The binder covers a surface where several β-strands meet a loop rich in aspartate and glutamate, placing nonpolar and charged side chains close together. This surface belongs to a Moritella viscosa protein classed among the RTX toxins and related calcium-binding proteins, and the sequence may represent just one domain.

Target: MKLNKQKTALALLAVTTLWGCAPTEEEKKQKEEEEKNRPSISLQSVGTITEPVNGATSFPTTVSLSKTAAAKVTVQYAITPLTASGGSDFEVKTGLIEIPAGTLNADIDVTVYGDNVDENDEKFIISLSSPTNANMGNASQVITIMA

Starting antibody Fv: VH: QVQLQQSGADLVRPGASVKLSCTASGFTFTNNYIHWVKQRPEQGLEWIGRIDPKNGSTKYAPKFQDKATLTADTSSNTAYLQLSSLTSEDTAVYYCGRIGRKSSWGQGTTLTVSS VL: DIVMTQSQKLMSTSVGDRVSITCKASQIVVTEVAWYQQKPGQSPKPLIYLASTRHTGVPDRFTGSGSGTDFTLTINNVQSDDLADYFCLQDFNDIYTFGAGTKLELK

A model of the two together, with the target as the first chain:
């Protein structure tokens, strides 16, 4: 954000100092301080799981803040295929995670299915996007279903 | 004992096609992907593609999409790499194998394309 | 395609040294990287999968590290038997790609 606006701003220098919507120096400082003080939001690592013999196994994966926040934190998540087949190997799922003000964690429930036939390890990914009131930390993890 | 036994060295003319074989033992063939890798003389490794012998499903690197065809015969536990419209660029050693946690590789097949 | 870049084509070392071979992915691959060793006339030998997990029978002087885009194979206490070519591989998605390789030789 350093290049194209500079030339326009210089051309209008004397007119725009108090004109329109340009942020004040105080407002810029406040925004910078707010960003420094935001927690980061990350997926905690799981890595690998063993395919169930039959049926399904559900387990939580944890979304964590680096520190508590004064306001509710939200983040979108998606559980999507890489090499594994949605519906047959794991449950494809999306949603919104909410971490209440003053708390550190919330869980995403993940479901894996097994028939214990395929010897290939299969993979799917959990992704975070669009955080509010937090900066993005570790935004994704690959889960390997070990056969 | 896990083994992937590849067909012997082959010498072919430009413009021809060739079919290289890879016979598996020591693991359940239909439950494992078979990958193919190319290595030209004094060069690095290039992933060609893989096949799921259970259902014939394939994936190819874009470079090999119009060059290579992967097939499998579950009755003989044998995977095949067919290469078409051969040129001198196809002169290489070709490996078959499993990649990942259960990685195992065949001994390689040397293909020479020469006029 | 995800490009795997091994910036070091050739590395010279001595027995007993510590060597670090690097590999950089053109996009985030999380931890989905493997390392292979190849000696002249031989098939590639698996060393590491999932960025840091050693294959069975690989000596613990071989360690893998990294996540995201930057990955390292470290060989502690290099032995003469470790002189070979080393390749990284990404297996993040359905289309796999190798790095160009790093040759490790004696000074």
């Amino acid at each position: 954000m350093k290049l194209n606006k500079q030339k326009t701003a210089l051309a209008l220098l004397a007119v725009t100092t108090l004109w329109g919507c340009a942020p004040t120096e105080e407002e810029k400082k406040q925004k910078e301080e707010e960003e420094k003080n935001r927690p980061s939001i990350s997926l905690q690592s799981v890595g690998t799981i063993t395919e169930p013999v039959n049926g399904a196994t559900s387990f939580p994966t944890t979304v964590s803040l680096s520190k508590t926040a004064a306001a509710k934190v939200t983040v979108q998540y998606a559980i999507t295929p890489l090499t594994a087949s949605g519906g047959s190997d794991f449950e494809v799922k999306t949603g919104l995670i909410e971490i209440p003000a003053g708390t550190l964690n919330a869980d995403i429930d993940v479901t894996v299915y097994g028939d214990n036939v395929d010897e290939n390890d299969e993979k799917f990914i959990i992704s975070l996007s669009s955080p509010t009131n937090a900066n993005m930390g570790n935004a994704s993890q690959v889960i390997t279903i070990m056969a | 004992q896990v083994q992937l036994q590849q067909s012997g060295a082959d010498l072919v003319r430009p413009g021809a096609s060739v079919k290289l074989s890879c016979t598996a033992s020591g693991f359940t063939f239909t439950n494992n992907y078979i990958h193919w890798v190319k290595q030209r003389p004094e060069q690095g490794l290039e992933w060609i593609g893989r096949i799921d012998p259970k259902n014939g499903s394939t994936k190819y690197a874009p470079k090999f999409q119009d060059k290579a065809t992967l097939t499998a015969d579950t009755s003989s536990n044998t995977a095949y790499l067919q290469l078409s419209s051969l040129t001198s660029e196809d002169t290489a050693v070709y490996y078959c194998g499993r990649i990942g946690r259960k990685s195992s590789w065949g001994q390689g097949t040397t293909l020479t394309v020469s006029s | 395609d995800i490009v795997m870049t091994q910036s070091q084509k050739l590395m010279s070392t001595s027995v007993g040294d510590r060597v670090s071979i690097t590999c950089k992915a053109s996009q985030i691959v999380v931890t989905e990287v493997a390392w292979y060793q190849q000696k002249p006339g031989q098939s590639p030998k698996p060393l590491i999968y999932l960025a840091s997990t050693r294959h069975t029978g690989v000596p613990d002087r071989f360690t893998g590290s990294g996540s995201g885009t930057d990955f390292t194979l470290t060989i502690n206490n290099v032995q003469s038997d470790d002189l070979a070519d080393y390749f990284c591989l990404q297996d993040f998605n359905d289309i796999y790609t190798f790095g160009a390789g790093t040759k490790l030789e004696l000074k």

None of these binders has been made or tested, so all structures and binding effects are predictions. Numbering runs sequentially along each chain. Each mutant is built on and compared with the baseline, the best design so far.

The first mutant combines N to D at heavy-chain position 31, D to K at light-chain position 91 and N to H at light-chain position 93. The starting Fv cannot be placed reliably on the target, so the old contacts are unknown. Checked in silico, the combination looks like a downgrade. Its placement is also uncertain, leaving no structural explanation.

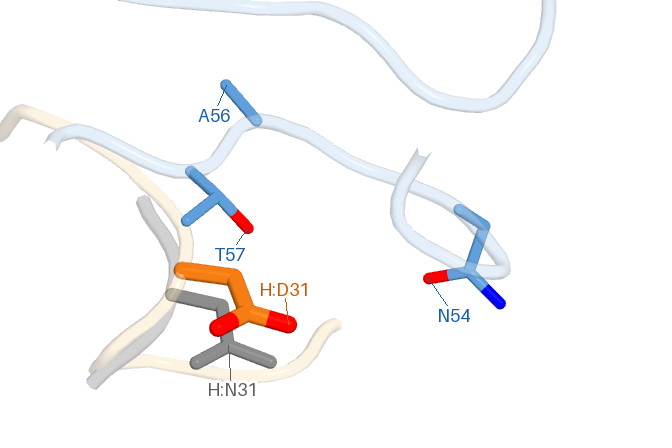
N to D at heavy-chain position 31 near target N54, A56 and T57, with the old binder laid onto the new pose (old side chain gray, new orange, target blue). Only one of the repeated predictions is pictured each time, with dashes for its possible hydrogen bonds; the text goes by what most predictions agree on, which may be fewer bonds.

The next replacement is N to R at heavy-chain position 31, again with no known contacts for the asparagine. Carrying it, the Fv is predicted to bind better and becomes the baseline. R31 hydrogen-bonds to the backbone of target N116 and V117 and lies against V117 and E119, while its own backbone bonds to target E119 and N120. A long, positive hydrogen-bond donor plausibly suits this acidic loop.

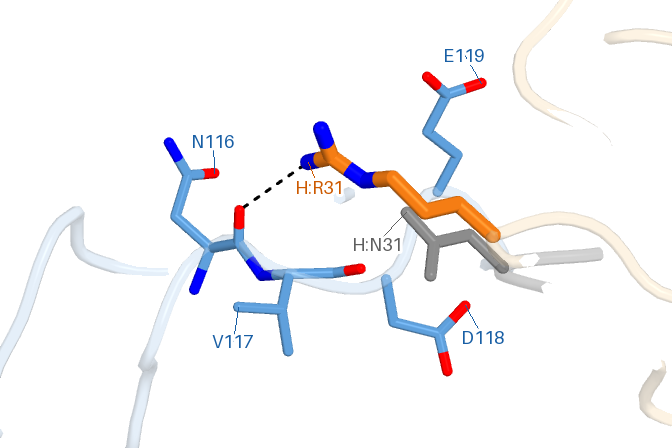
N to R at heavy-chain position 31, beside target N116 through E119.

K to R at heavy-chain position 102 alters a lysine that forms a salt bridge with target E119. When this is modeled, the complex is destabilized. The mutant has no dependable pose from which to read a cause.

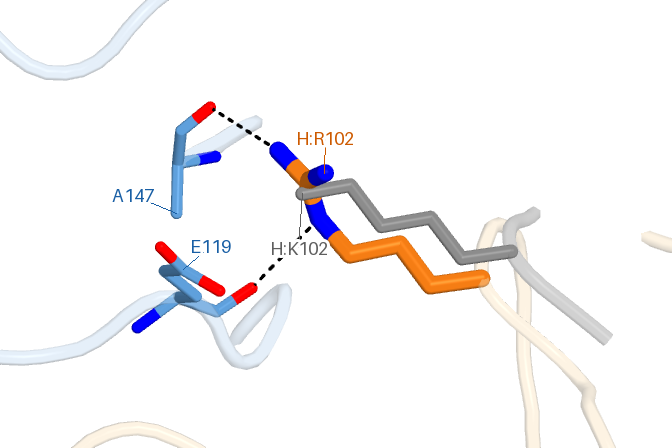
K to R at heavy-chain position 102, with target E119 and A147.

F to L at light-chain position 92 removes a ring that rests on target L82, I125 and V142. Think of this as a predicted upgrade to binding, and it is carried forward. The leucine touches only target L82, which light-chain N93 now also reaches. The smaller side chain may let its loop settle more comfortably.

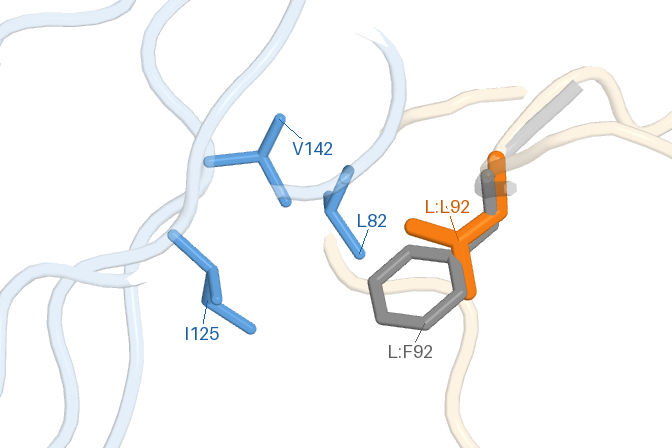
F to L at light-chain position 92, with target L82, I125 and V142.

Now take R to Y at heavy-chain position 31 with N to F at position 32. The arginine grips the acidic loop, and the asparagine hydrogen-bonds to target E119. If these replacements were made, binding would be expected to suffer. Y31 still contacts the loop, but F32 merely leans on target E119, and heavy-chain K102 loses a hydrogen bond to that residue's backbone. Aromatic rings probably serve this charged region less well than polar side chains.

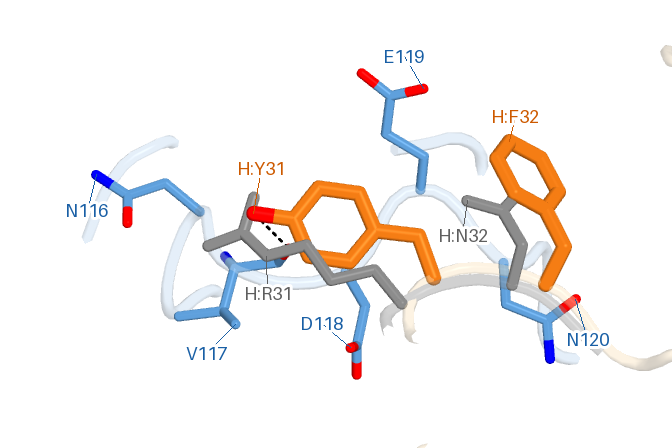
R to Y at heavy-chain position 31 and N to F at 32, along target N116 through N120.

K to R at heavy-chain position 102 is next tried with light-chain L92 present. Here the lysine makes both a salt bridge and a backbone hydrogen bond with target E119. In this mutant, predicted recognition is poorer than in the baseline. Arginine bonds to the backbone of target E119 and A147 but lacks the salt bridge, apparently an unfavorable trade.

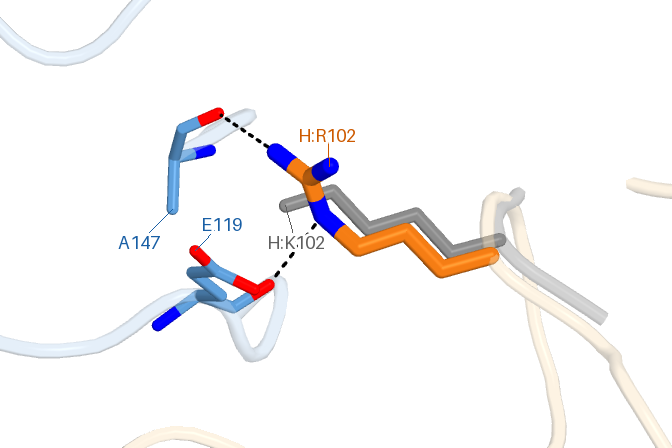
K to R at heavy-chain position 102, beside target E119 and A147.

Another mutant pairs D to G at light-chain position 91 with L to Q at position 92. The aspartate holds target K123 through a salt bridge and a backbone hydrogen bond, and the leucine touches target L82. Checked in silico, the pair looks like a severe downgrade. No reliable pose remains, perhaps because a charge pair and a nonpolar contact are removed together.

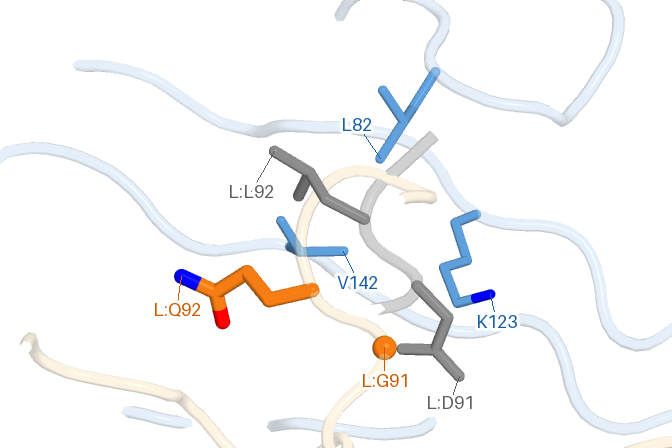
D to G at light-chain position 91 and L to Q at 92, with target L82, K123 and V142.

S to E at heavy-chain position 57 changes a residue with no consistent target contact. Carrying it, the Fv is predicted to bind much like the baseline, which is retained. The glutamate finds no steady partner either.

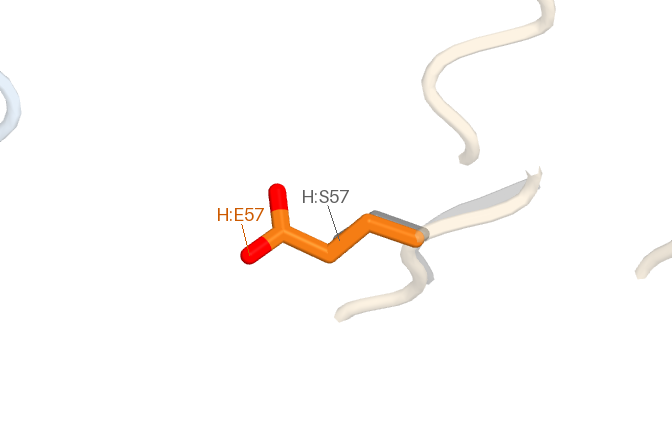
S to E at heavy-chain position 57, with no target residue near enough to draw.

K to Q at heavy-chain position 102 comes with V to L at light-chain position 30. The lysine pairs with target E119, and the valine sits against target Q141 and V142. When both replacements are modeled, the complex is greatly destabilized. Its geometry becomes uncertain. The lost positive charge is a reasonable suspect, but the leucine's effect cannot be separated from it.

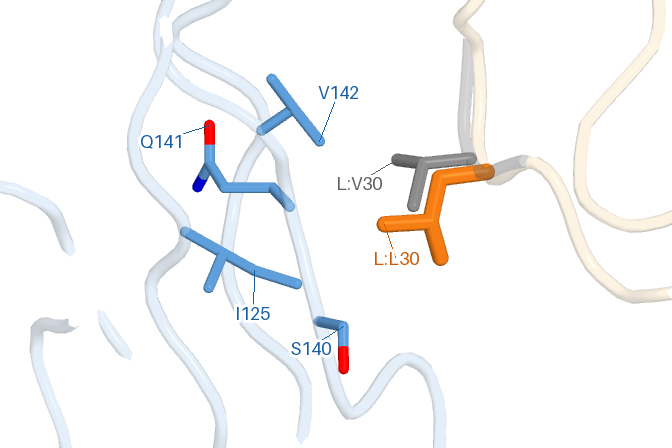
V to L at light-chain position 30, with target I125, S140, Q141 and V142.

E to Q at light-chain position 32 neutralizes a residue that forms a salt bridge with target K123 and touches V142. Think of this as a large downgrade to predicted binding. Glutamine keeps only the V142 contact, and light-chain N93 leaves target L82. Since the side chain hardly changes size, losing hold of target K123 is the likely cause.

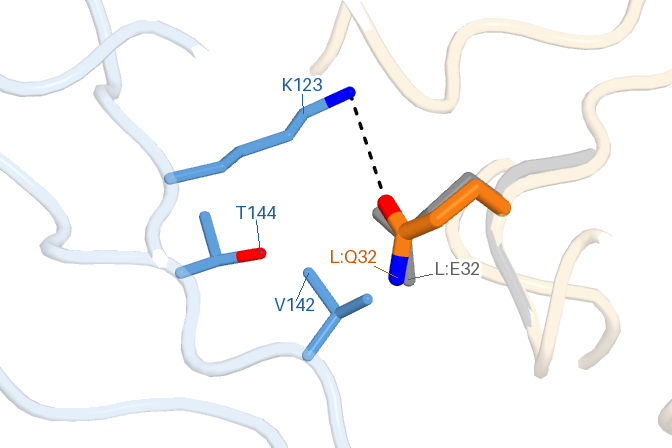
E to Q at light-chain position 32, with target K123, V142 and T144.

V to A at light-chain position 30 and E to D at position 32 shorten side chains that together cover target K123, Q141 and V142. If both were made, binding would be expected to weaken. The salt bridge survives, but A30 no longer reaches target Q141, nor D32 target V142. Light-chain L92 picks up V142, while heavy-chain K102 loses its bond to the target E119 backbone. Reduced reach across the strands may explain the decline.

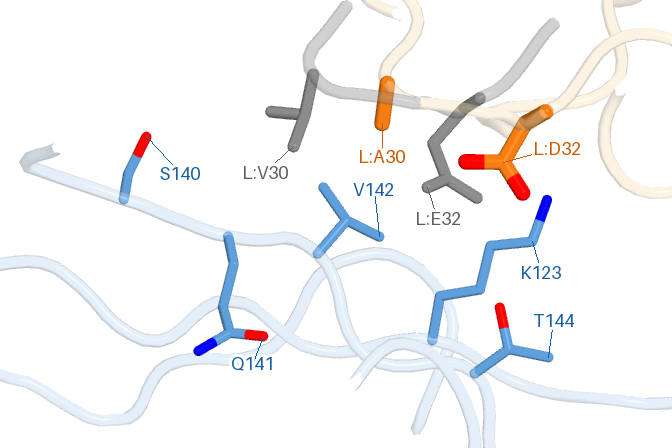
V to A at light-chain position 30 and E to D at 32, with target K123, Q141 and V142.

Consider K to R at heavy-chain position 102, V to Y at light-chain position 30 and E to Q at light-chain position 32. On the target, the lysine engages E119, the valine Q141 and V142, and the glutamate K123 and V142. In this mutant, predicted recognition improves, and all three replacements enter the baseline.

Y30 spreads over target I125, S140, Q141 and V142 and hydrogen-bonds to S140. Q32 now hydrogen-bonds to target K123, while R102 again trades a salt bridge for backbone bonding. Because the other two replacements each fare worse alone, tyrosine is the likeliest source of the gain, although no mutant isolates it.

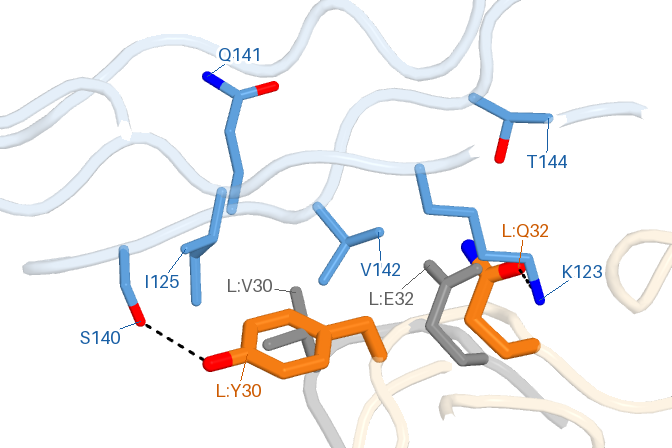
V to Y at light-chain position 30 and E to Q at 32, with target K123, I125 and S140 through V142.

F to I at heavy-chain position 29 involves a residue with no lasting target contact. Checked in silico, it looks like a wash and is not kept. Isoleucine also stays off the target, and shifts elsewhere may cancel out. For example, heavy-chain R31 and R98 gain salt bridges to target E119, while R31 releases target N120 and light-chain L92 releases target L82.

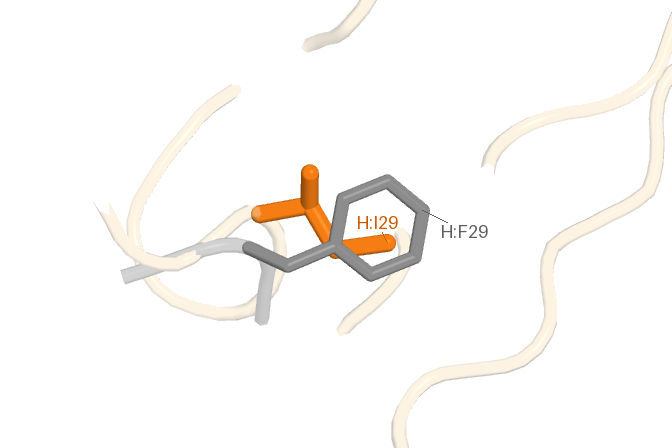
F to I at heavy-chain position 29, with no target residue within drawing range.

Y to K at light-chain position 49 accompanies N to I at position 93. The framework tyrosine only grazes target M146, and the asparagine touches target L82. Carrying both, the Fv is predicted to bind far worse. Locally little changes, with I93 adding target T83. However, heavy-chain Y33 loses its hydrogen bond to target E122, and heavy-chain R101 its salt bridge to target D121. The harm may therefore be indirect, though new bonds from heavy-chain R101 and R102 cloud that reading.

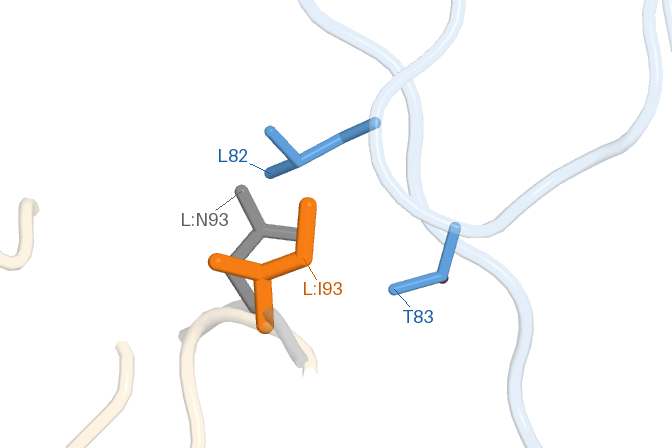
N to I at light-chain position 93, with target L82 and T83.

Y to S at light-chain position 49 and D to N at position 91 replace the residues that brush target M146 and pair with target K123, respectively. When they are modeled, the complex is destabilized. Serine makes no steady contact, N91 keeps only its backbone hydrogen bond, and light-chain N93 leaves target L82. The missing salt bridge probably contributes, as may the missing ring.

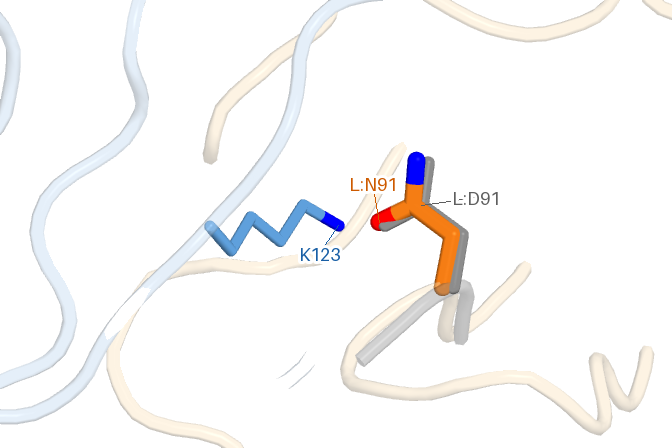
D to N at light-chain position 91, with target K123.

G to T at heavy-chain position 100 is combined with R to K at position 102. The glycine has no regular target partner, while the arginine bonds to the backbone of target E119 and A147. Think of the pair as a predicted upgrade, and both are kept. Lysine restores the salt bridge to target E119, consistent with its earlier advantage over arginine, although light-chain N93 loses target L82. Threonine makes no steady contact, and its contribution is unknown.

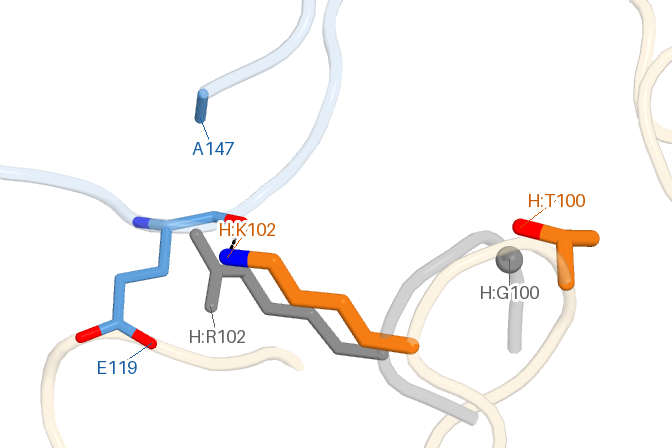
G to T at heavy-chain position 100 and R to K at 102, with target E119 and A147.

This mutant is the best overall, with a confidently modeled interface and far better predicted binding than the start. Its new residues are heavy-chain R31 and T100 and light-chain Y30, Q32 and L92.

Final Fv: VH: QVQLQQSGADLVRPGASVKLSCTASGFTFTRNYIHWVKQRPEQGLEWIGRIDPKNGSTKYAPKFQDKATLTADTSSNTAYLQLSSLTSEDTAVYYCGRITRKSSWGQGTTLTVSS VL: DIVMTQSQKLMSTSVGDRVSITCKASQIVYTQVAWYQQKPGQSPKPLIYLASTRHTGVPDRFTGSGSGTDFTLTINNVQSDDLADYFCLQDLNDIYTFGAGTKLELK

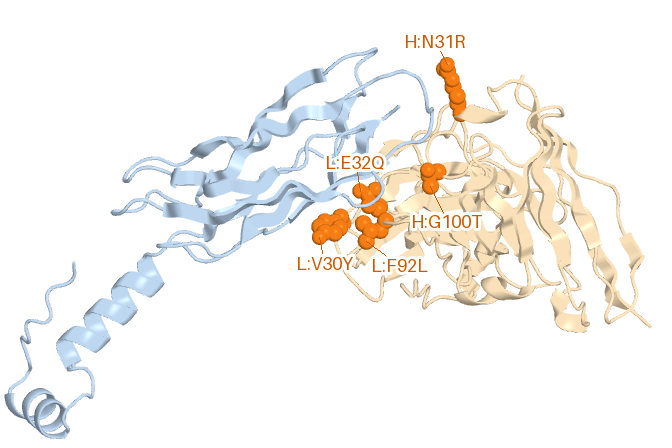
The final complex, with the target pale blue, the binder pale orange and side chains that differ from the start as orange spheres.

At the target's acidic loop, the predictions favor positive and polar heavy-chain residues: arginine at 31 for the loop backbone, asparagine at 32 and lysine at 102 for target E119. Heavy-chain R101 and Y33, never varied, engage target D121 and E122. On the light chain, they favor tyrosine at 30 across the strands, leucine over phenylalanine at 92, and partners for target K123 at both 91 and 32. Aspartate fills that role at 91, whereas glutamine at 32 does so only in designs that also carry light-chain Y30.

The predictions argue against placing aromatic rings at both heavy-chain 31 and 32, shortening light-chain 30 and 32 together, or loosening the hold on target E119 or K123. They also suggest keeping light-chain Y49, although it is only ever replaced alongside another residue.